The target was a pyrophosphatase with this sequence: MSEIEDGVAAVSDIYARRFEIERDSGWYLAKLTEELGELTAADLKCAGKGRPNGKSAENLKRALADEAADLFAHLLLFCRDREIDLQEAVRDKWLSYLSAAEQAD

The starting binder was a nanobody (VHH) with this sequence: QVQLVESGGGMVQPGGSLRLSCAASGFTFSDFDMSWVRRAPGKGPEWVSTIGSGGYTIVYADSVKGRFTISRDNAKNTLYLQMNSLKPEDTALYYCAAMKESYGEEHWGQGTQVTVSS

Predicted structure:
Amino acid sequence: MSEIEDGVAAVSDIYARRFEIERDSGWYLAKLTEELGELTAADLKCAGKGRPNGKSAENLKRALADEAADLFAHLLLFCRDREIDLQEAVRDKWLSYLSAAEQAD
Amino acid sequence: QVQLVESGGGMVQPGGSLRLSCAASGFTFSDFDMSWVRRAPGKGPEWVSTIGSGGYTIVYADSVKGRFTISRDNAKNTLYLQMNSLKPEDTALYYCAAMKESYGEEHWGQGTQVTVSS
């Protein structure tokens, strides 16, 4: 996980320098909104509700995976900007109930 | 085929205004960040402004802040640059570019000439 987080941050740094983008706290939040919109559009195309533009089902699925990766990368960048340990947050919020749920059987 | 076609350039006096357009085709325009980049005679490229894929993340070079406004219309696959209070130093060939942060994919237009002279 940390290797992916560091790699994503390095790619974002290269992009921001190339295009002189100032990435303030609002920028990271706004990018999440934009990437979610792109994921939604890609998913609708896979479900046959968008325009496939001649793309095969395999290519549409690949495009959907690419948009999911973009959203995830920007969530990692947002969490990095806000000093959130995302892996720890998921462990504490979600995974902590796994043994409790199994015991309730 | 990917195409970016700039238009709206021309000659204008200092203090004047121009509106540039960049018509996009051959790719999903709403998935790309869009930039304007200019090249003055005898100089390298200079970044002007970027607008995020959804239209929410807008940034400008210091040299154009307050005078230029970038916008996009994703329904029309068109990028715009409104240029006000033009100065002779704004004389350049203006290119639009489409790019994605993570994939290194870039597409460039051929440019439209802006000339600001008295």
């Amino acid at each position: 996980m940390s290797e992916i987080e560091d790699g994503v941050a390095a790619v974002s740094d290269i992009y921001a320098r190339r295009f002189e983008i100032e990435r303030d706290s609002g920028w990271y939040l706004a990018k999440l909104t934009e990437e979610l919109g792109e994921l939604t559009a890609a998913d609708l195309k896979c479900a046959g509700k968008g325009r496939p533009n001649g793309k095969s089902a395999e290519n549409l699925k690949r495009a959907l995976a690419d948009e999911a990766a973009d959203l995830f990368a920007h969530l990692l960048l947002f969490c990095r900007d806000r000093e959130i340990d995302l892996q720890e947050a998921v462990r504490d919020k979600w995974l902590s109930y796994l043994s409790a749920a199994e015991q309730a059987d | 085929q990917v195409q970016l076609v700039e238009s709206g350039g021309g000659m204008v006096q200092p203090g004047g205004s121009l509106r540039l357009s960049c018509a996009a085709s051959g790719f999903t325009f709403s998935d790309f960040d869009m930039s304007w980049v200019r090249r003055a005679p005898g100089k390298g490229p200079e970044w002007v402004s970027t607008i995020g894929s959804g239209g929410y993340t807008i940034v400008y070079a210091d040299s154009v802040k307050g005078r230029f406004t970038i916008s996009r219309d994703n329904a029309k696959n068109t990028l715009y640059l409104q240029m006000n209070s033009l100065k002779p130093e704004d004389t350049a060939l203006y290119y639009c570019a489409a790019m994605k942060e993570s994939y290194g994919e870039e597409h460039w237009g051929q440019g439209t000439q802006v000339t600001v002279s008295s």

The site was largely helical. On the target, Y15, F19, I21 and W27 offered hydrophobic surface, E34, E35, E38 and E67 carried negative charge, and R18 and K31 carried positive charge. The nanobody met this surface with all three CDR loops and its framework residue W47.

All structures and outcomes described here came from computation, and none was measured in an experiment. Each variant was made from, and compared with, the best design up to that point, called the template.

Introducing D33→T in CDR1 and T50→L in CDR2 was predicted to lower binding. In the template, D33 formed a hydrogen bond with target Y15 and a salt bridge with target K31, while T50 rested against target I21. The variant could not be placed reliably on the target. Losing the salt bridge was a plausible cost, although the larger leucine may also have contributed.

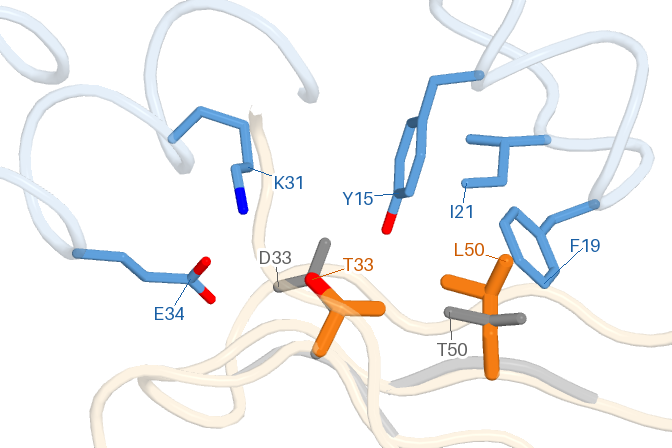
D33→T and T50→L laid onto the template's pose, with old side chains in gray, new ones in orange, and target Y15, F19, I21, K31 and E34 in blue. Throughout, dashed lines are the polar contacts of just the one model drawn; some don't hold up in repeat predictions, and the text doesn't count them.

For S53→H with V59→I, both in CDR2, the predicted effect was favorable. S53 had hydrogen-bonded to target E38 and, through its backbone, to E34. Histidine instead bonded to target E35 and lay against E38, a reasonable setting for a ring that can donate hydrogen bonds. V59 had only grazed target I21 and E22, whereas isoleucine packed against I21 and W27. The backbone of binder G55 also gained a bond to target E34. Either replacement could have been responsible, and both entered the template.

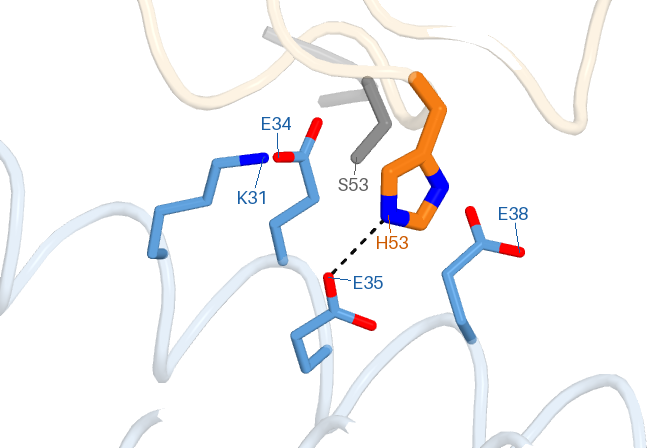
S53→H beside target K31, E34, E35 and E38.

When Y56→K in CDR2 and E106→R in CDR3 were introduced, modelled binding weakened sharply. Y56 had lain against target E34 and bonded to it through the backbone, and E106 had formed a salt bridge with target R18. No dependable pose emerged. An arginine facing R18 would turn attraction into repulsion, but that cost could not be separated from the loss of the tyrosine.

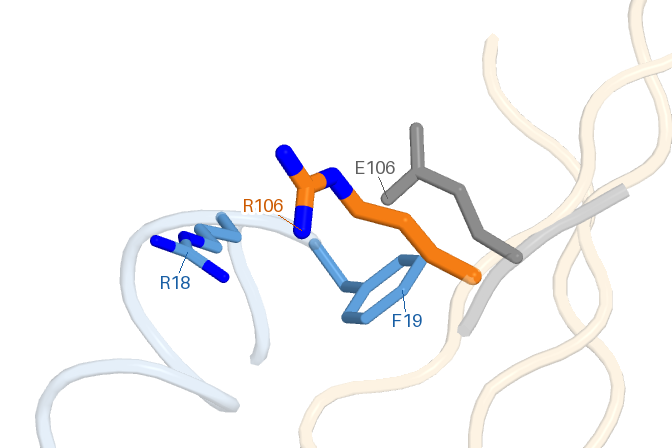
E106→R beside target R18 and F19.

Assessed with H53→Q and T57→S in CDR2, the binder was predicted to perform much like the template. Glutamine still lay against target E38, but exchanged the bond to E35 for a backbone bond to E34. Serine stayed in contact with target A30, K31 and E34, though not with W27. The tie could have reflected two harmless changes or two opposing ones, and the template was retained.

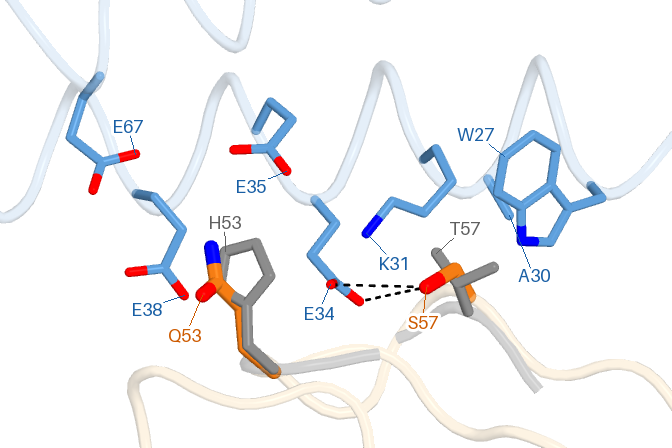
H53→Q and T57→S among target W27, A30, K31, E34, E35 and E38.

With T57→S in CDR2 and E101→R in CDR3, predicted binding went down steeply. T57 had sat against target W27, A30 and K31. E101 had lain against target Y15 and W27, with a salt bridge to K31 and a hydrogen bond to H74. The variant had no trustworthy pose, so repulsion between the arginine and the target lysine was only a possible explanation.

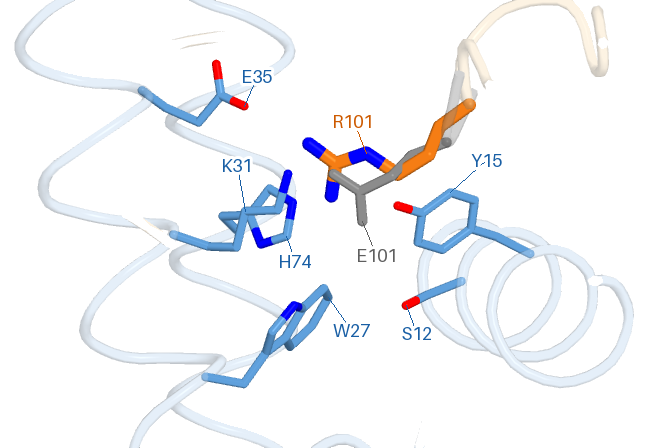
E101→R laid onto the template's pose near target Y15, W27, K31, E35 and H74.

Introducing G54→R alone in CDR2 was predicted to lower binding greatly. The glycine backbone had hydrogen-bonded to target E34, and the variant could not be positioned with confidence. Arginine might have seemed suited to such acidic surroundings, but the loop probably needed the small size or backbone freedom of glycine.

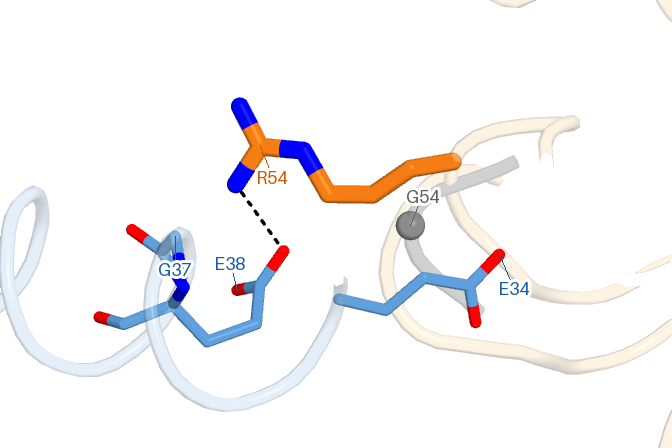
G54→R beside target E34, G37 and E38.

For T57→S on its own, the computed effect was favorable, and the replacement joined the template. Serine gave up threonine's contact with target W27 and its bonds to the backbone of A30 and K31. It still packed against those two residues, kept the hydrogen bond to target E34, and added a backbone bond to that glutamate. Removing a methyl group may have let the loop settle better around E34. The result also suggested that H53→Q had cancelled this benefit in the earlier pair.

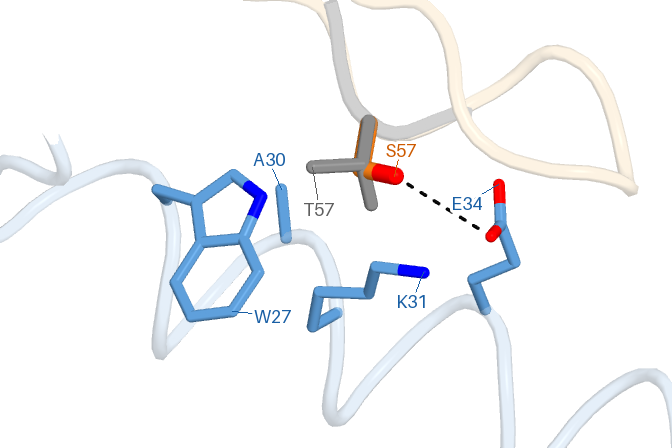
T57→S beside target W27, A30, K31 and E34.

When D33→N in CDR1 and A97→V in CDR3 were introduced, modelled binding became far weaker. D33 had engaged target Y15 and K31, while A97 only brushed target F19. No reliable complex was obtained. Asparagine would preserve aspartate's shape but forfeit its salt bridge, and valine might crowd F19, so either could have done the damage.

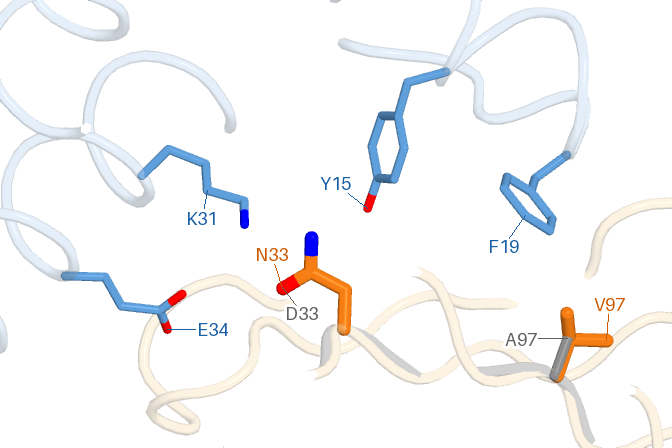
D33→N and A97→V laid onto the template's pose near target Y15, F19, K31 and E34.

Assessed with E101→L, the binder fell far below the template in predicted binding. Leucine made nonpolar contacts with target V11 and Y15, but lost glutamate's salt bridge to K31 and hydrogen bond to H74. Binder S57 also lost its backbone bond to target E34. These polar links apparently mattered more than relief from the like charge of target E35 nearby.

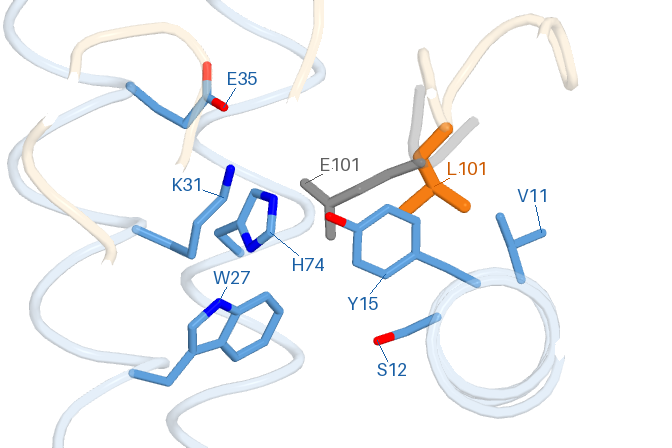
E101→L among target V11, Y15, K31, E35 and H74.

With G54→N in CDR2 and S102→K in CDR3, expected binding dropped steeply. G54 had supplied a backbone bond to target E34, whereas S102 had scarcely reached target V11. The variant's placement was uncertain. The outcome was consistent with a need for glycine at position 54, although the lysine could have shared the blame.

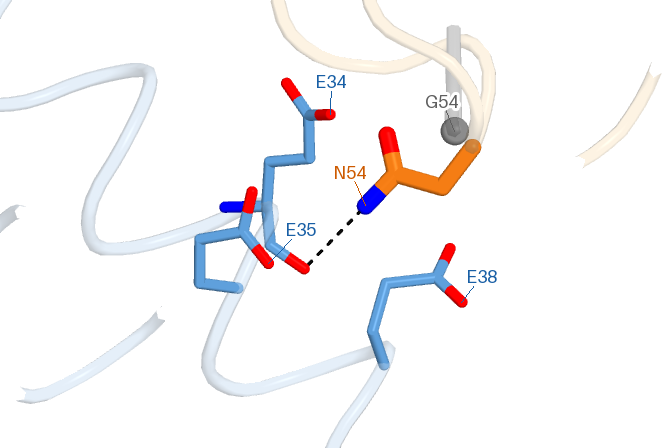
G54→N beside target E34, E35 and E38.

Introducing E101→W was predicted to lower binding, though less severely than leucine had. The indole spread across target S12, Y15, A16 and W27, but the links to target K31 and H74 disappeared, and binder E106 no longer packed against target R18. Broader packing seemed to repay only part of what the carboxylate had provided.

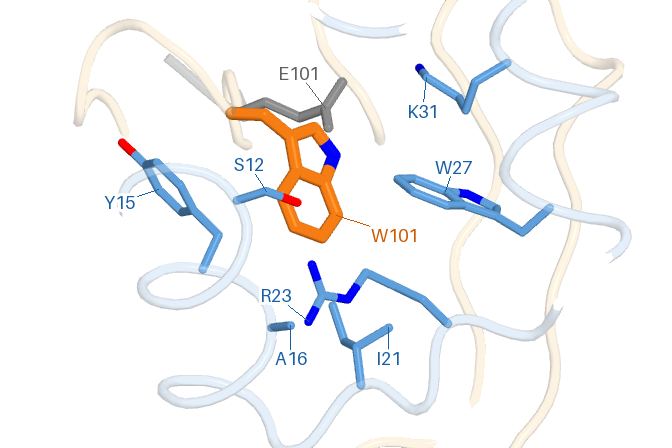
E101→W among target S12, Y15, A16, W27 and K31.

For S57→R, the predicted effect was strongly unfavorable. Serine had fitted against target A30 and K31 while holding E34 through both side chain and backbone. The variant yielded no convincing pose. Arginine was probably too large for a position so close to the helix, and would have brought positive charge near target K31.

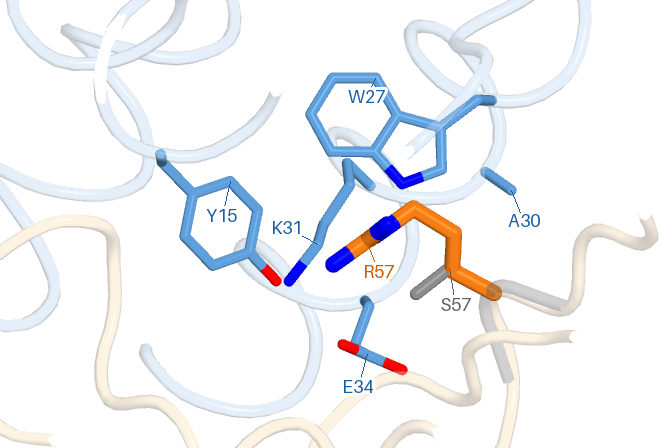
S57→R laid onto the template's pose near target W27, A30, K31 and E34.

When Y56→M was introduced, modelled binding improved, and the replacement was carried forward. Methionine preserved tyrosine's packing and backbone bond with target E34 and added contact with T33. Elsewhere, binder S35 gained contact with target F19, and binder M99 with target R18. A flexible nonpolar chain may have followed the helix surface better than a rigid ring.

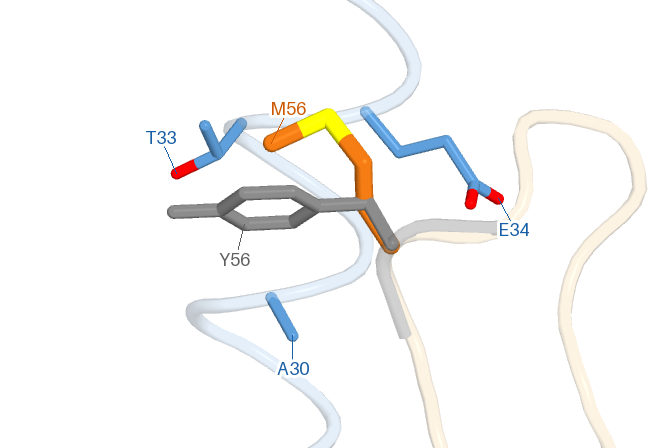
Y56→M beside target A30, T33 and E34.

Assessed with I59→N in CDR2 and M99→I in CDR3, the binder was predicted to underperform the template by a wide margin. I59 had rested on target R23 and W27, and asparagine traded this for a hydrogen bond to the backbone of E22. At position 99, isoleucine kept contact with target Y15 and F19 but did not reach R18. Binder G54 also lost its bond to target E34. Reduced packing at either replaced position could have accounted for the decline.

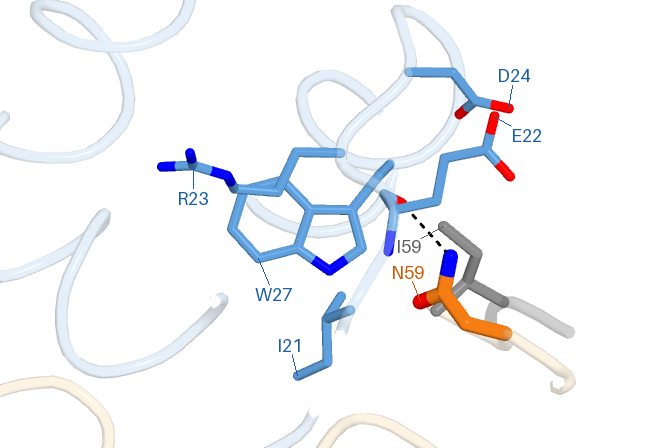
I59→N among target I21, E22, R23, D24 and W27.

With D31→K in CDR1 and I59→V in CDR2, predicted binding went up, and both replacements entered the template. Binder D31 had made no stable contact, whereas lysine formed salt bridges with target E38 and E67. Valine, the starting residue at position 59, kept contact with target W27 but not R23. Matching the acidic patch was the likelier source of the gain, though neither replacement was tested alone.

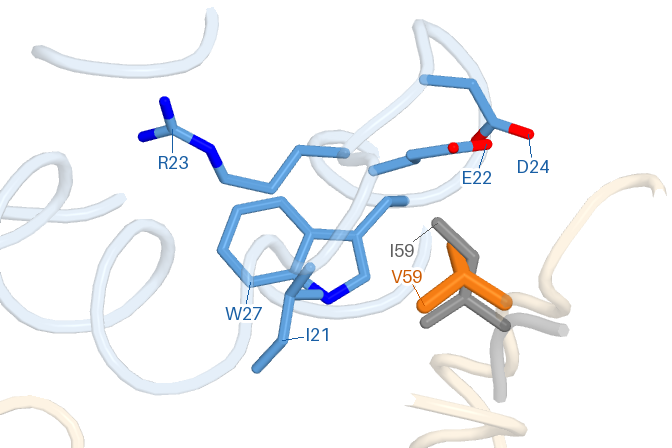
I59→V among target I21, E22, R23, D24 and W27.

Introducing E101→R by itself was predicted to lower binding. Arginine lay against target V11 and Y15 and, like glutamate, hydrogen-bonded to H74, but it could not form the salt bridge to target K31. Leucine and tryptophan had lost the same bridge, which pointed to that charge pair as an important part of glutamate's role.

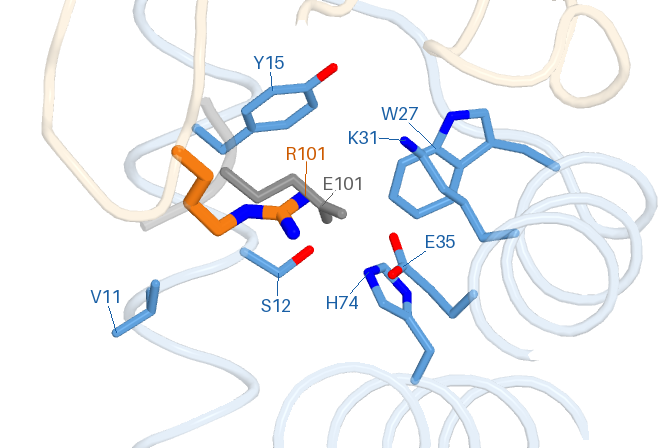
E101→R among target V11, Y15, K31, E35 and H74.

For S57→F with V59→H, the computed effect was strongly unfavorable. Phenylalanine lay against target I21 and W27, abandoning serine's contacts with A30 and K31 and its bonds to E34. Histidine touched target E22 in place of W27, and binder W47 lost contact with target I21 and E22. The larger side chains may together have disturbed the seating of CDR2 and the neighboring framework.

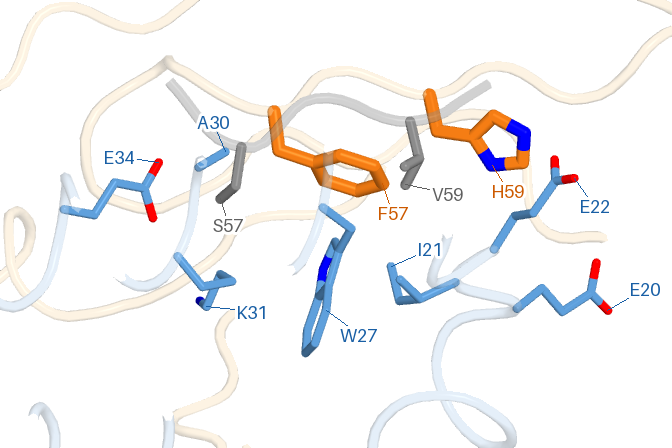
S57→F and V59→H among target I21, E22, W27, A30, K31 and E34.

When S30→K was introduced in CDR1, modelled binding stayed about the same, and the template was kept. Serine had made no lasting contact, and lysine only skimmed target E38, while binder M99 lost contact with target I21. Added positive charge apparently offered little where it formed no salt bridge.

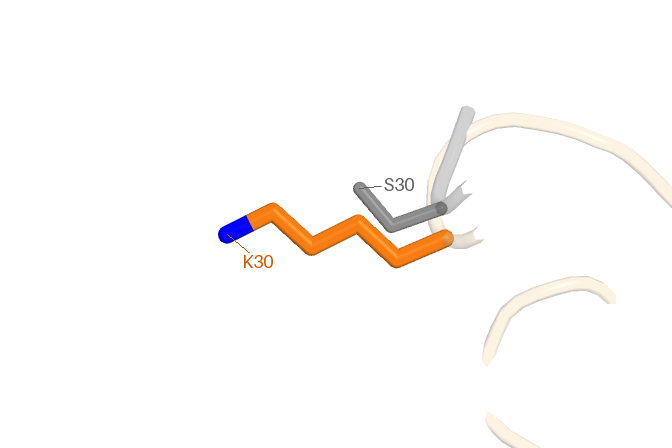
S30→K, with no target residue close enough to be drawn.

The best design overall carried D31→K, S53→H, Y56→M and T57→S, with position 59 back at valine. It was predicted to bind far better than the starting nanobody, and its interface was modelled with confidence.

Its sequence was: QVQLVESGGGMVQPGGSLRLSCAASGFTFSKFDMSWVRRAPGKGPEWVSTIGHGGMSIVYADSVKGRFTISRDNAKNTLYLQMNSLKPEDTALYYCAAMKESYGEEHWGQGTQVTVSS

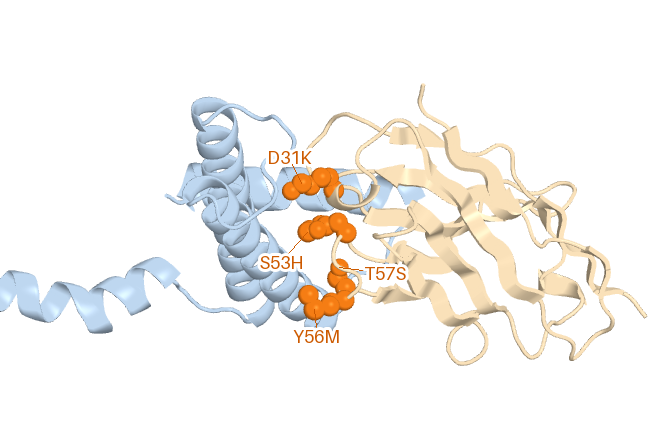
The whole final complex, with the target in pale blue, the binder in pale orange, and the side chains that differ from the start as orange spheres.

Taken together, the predictions favored charges placed within reach of specific partners. Binder K31 paired with target E38 and E67, binder D33 and E101 with target K31, and binder E106 with target R18. Among these, the evidence was most direct for glutamate at position 101, since the others were changed only in pairs.

In CDR2, they favored a loop fitted closely around target E34, with histidine at 53 bonding to target E35, glycine at 54, a backbone bond from G55, flexible methionine at 56 and small, polar serine at 57. The target's hydrophobic surface was covered chiefly by binder W47, M99 and an aliphatic residue, valine or isoleucine, at 59. The predictions argued against bulky side chains at binder positions 54 and 57 and against neutralizing or reversing the charge at 101. With less certainty, they also argued against polar residues at 59 and against giving up the carboxylates at 33 and 106.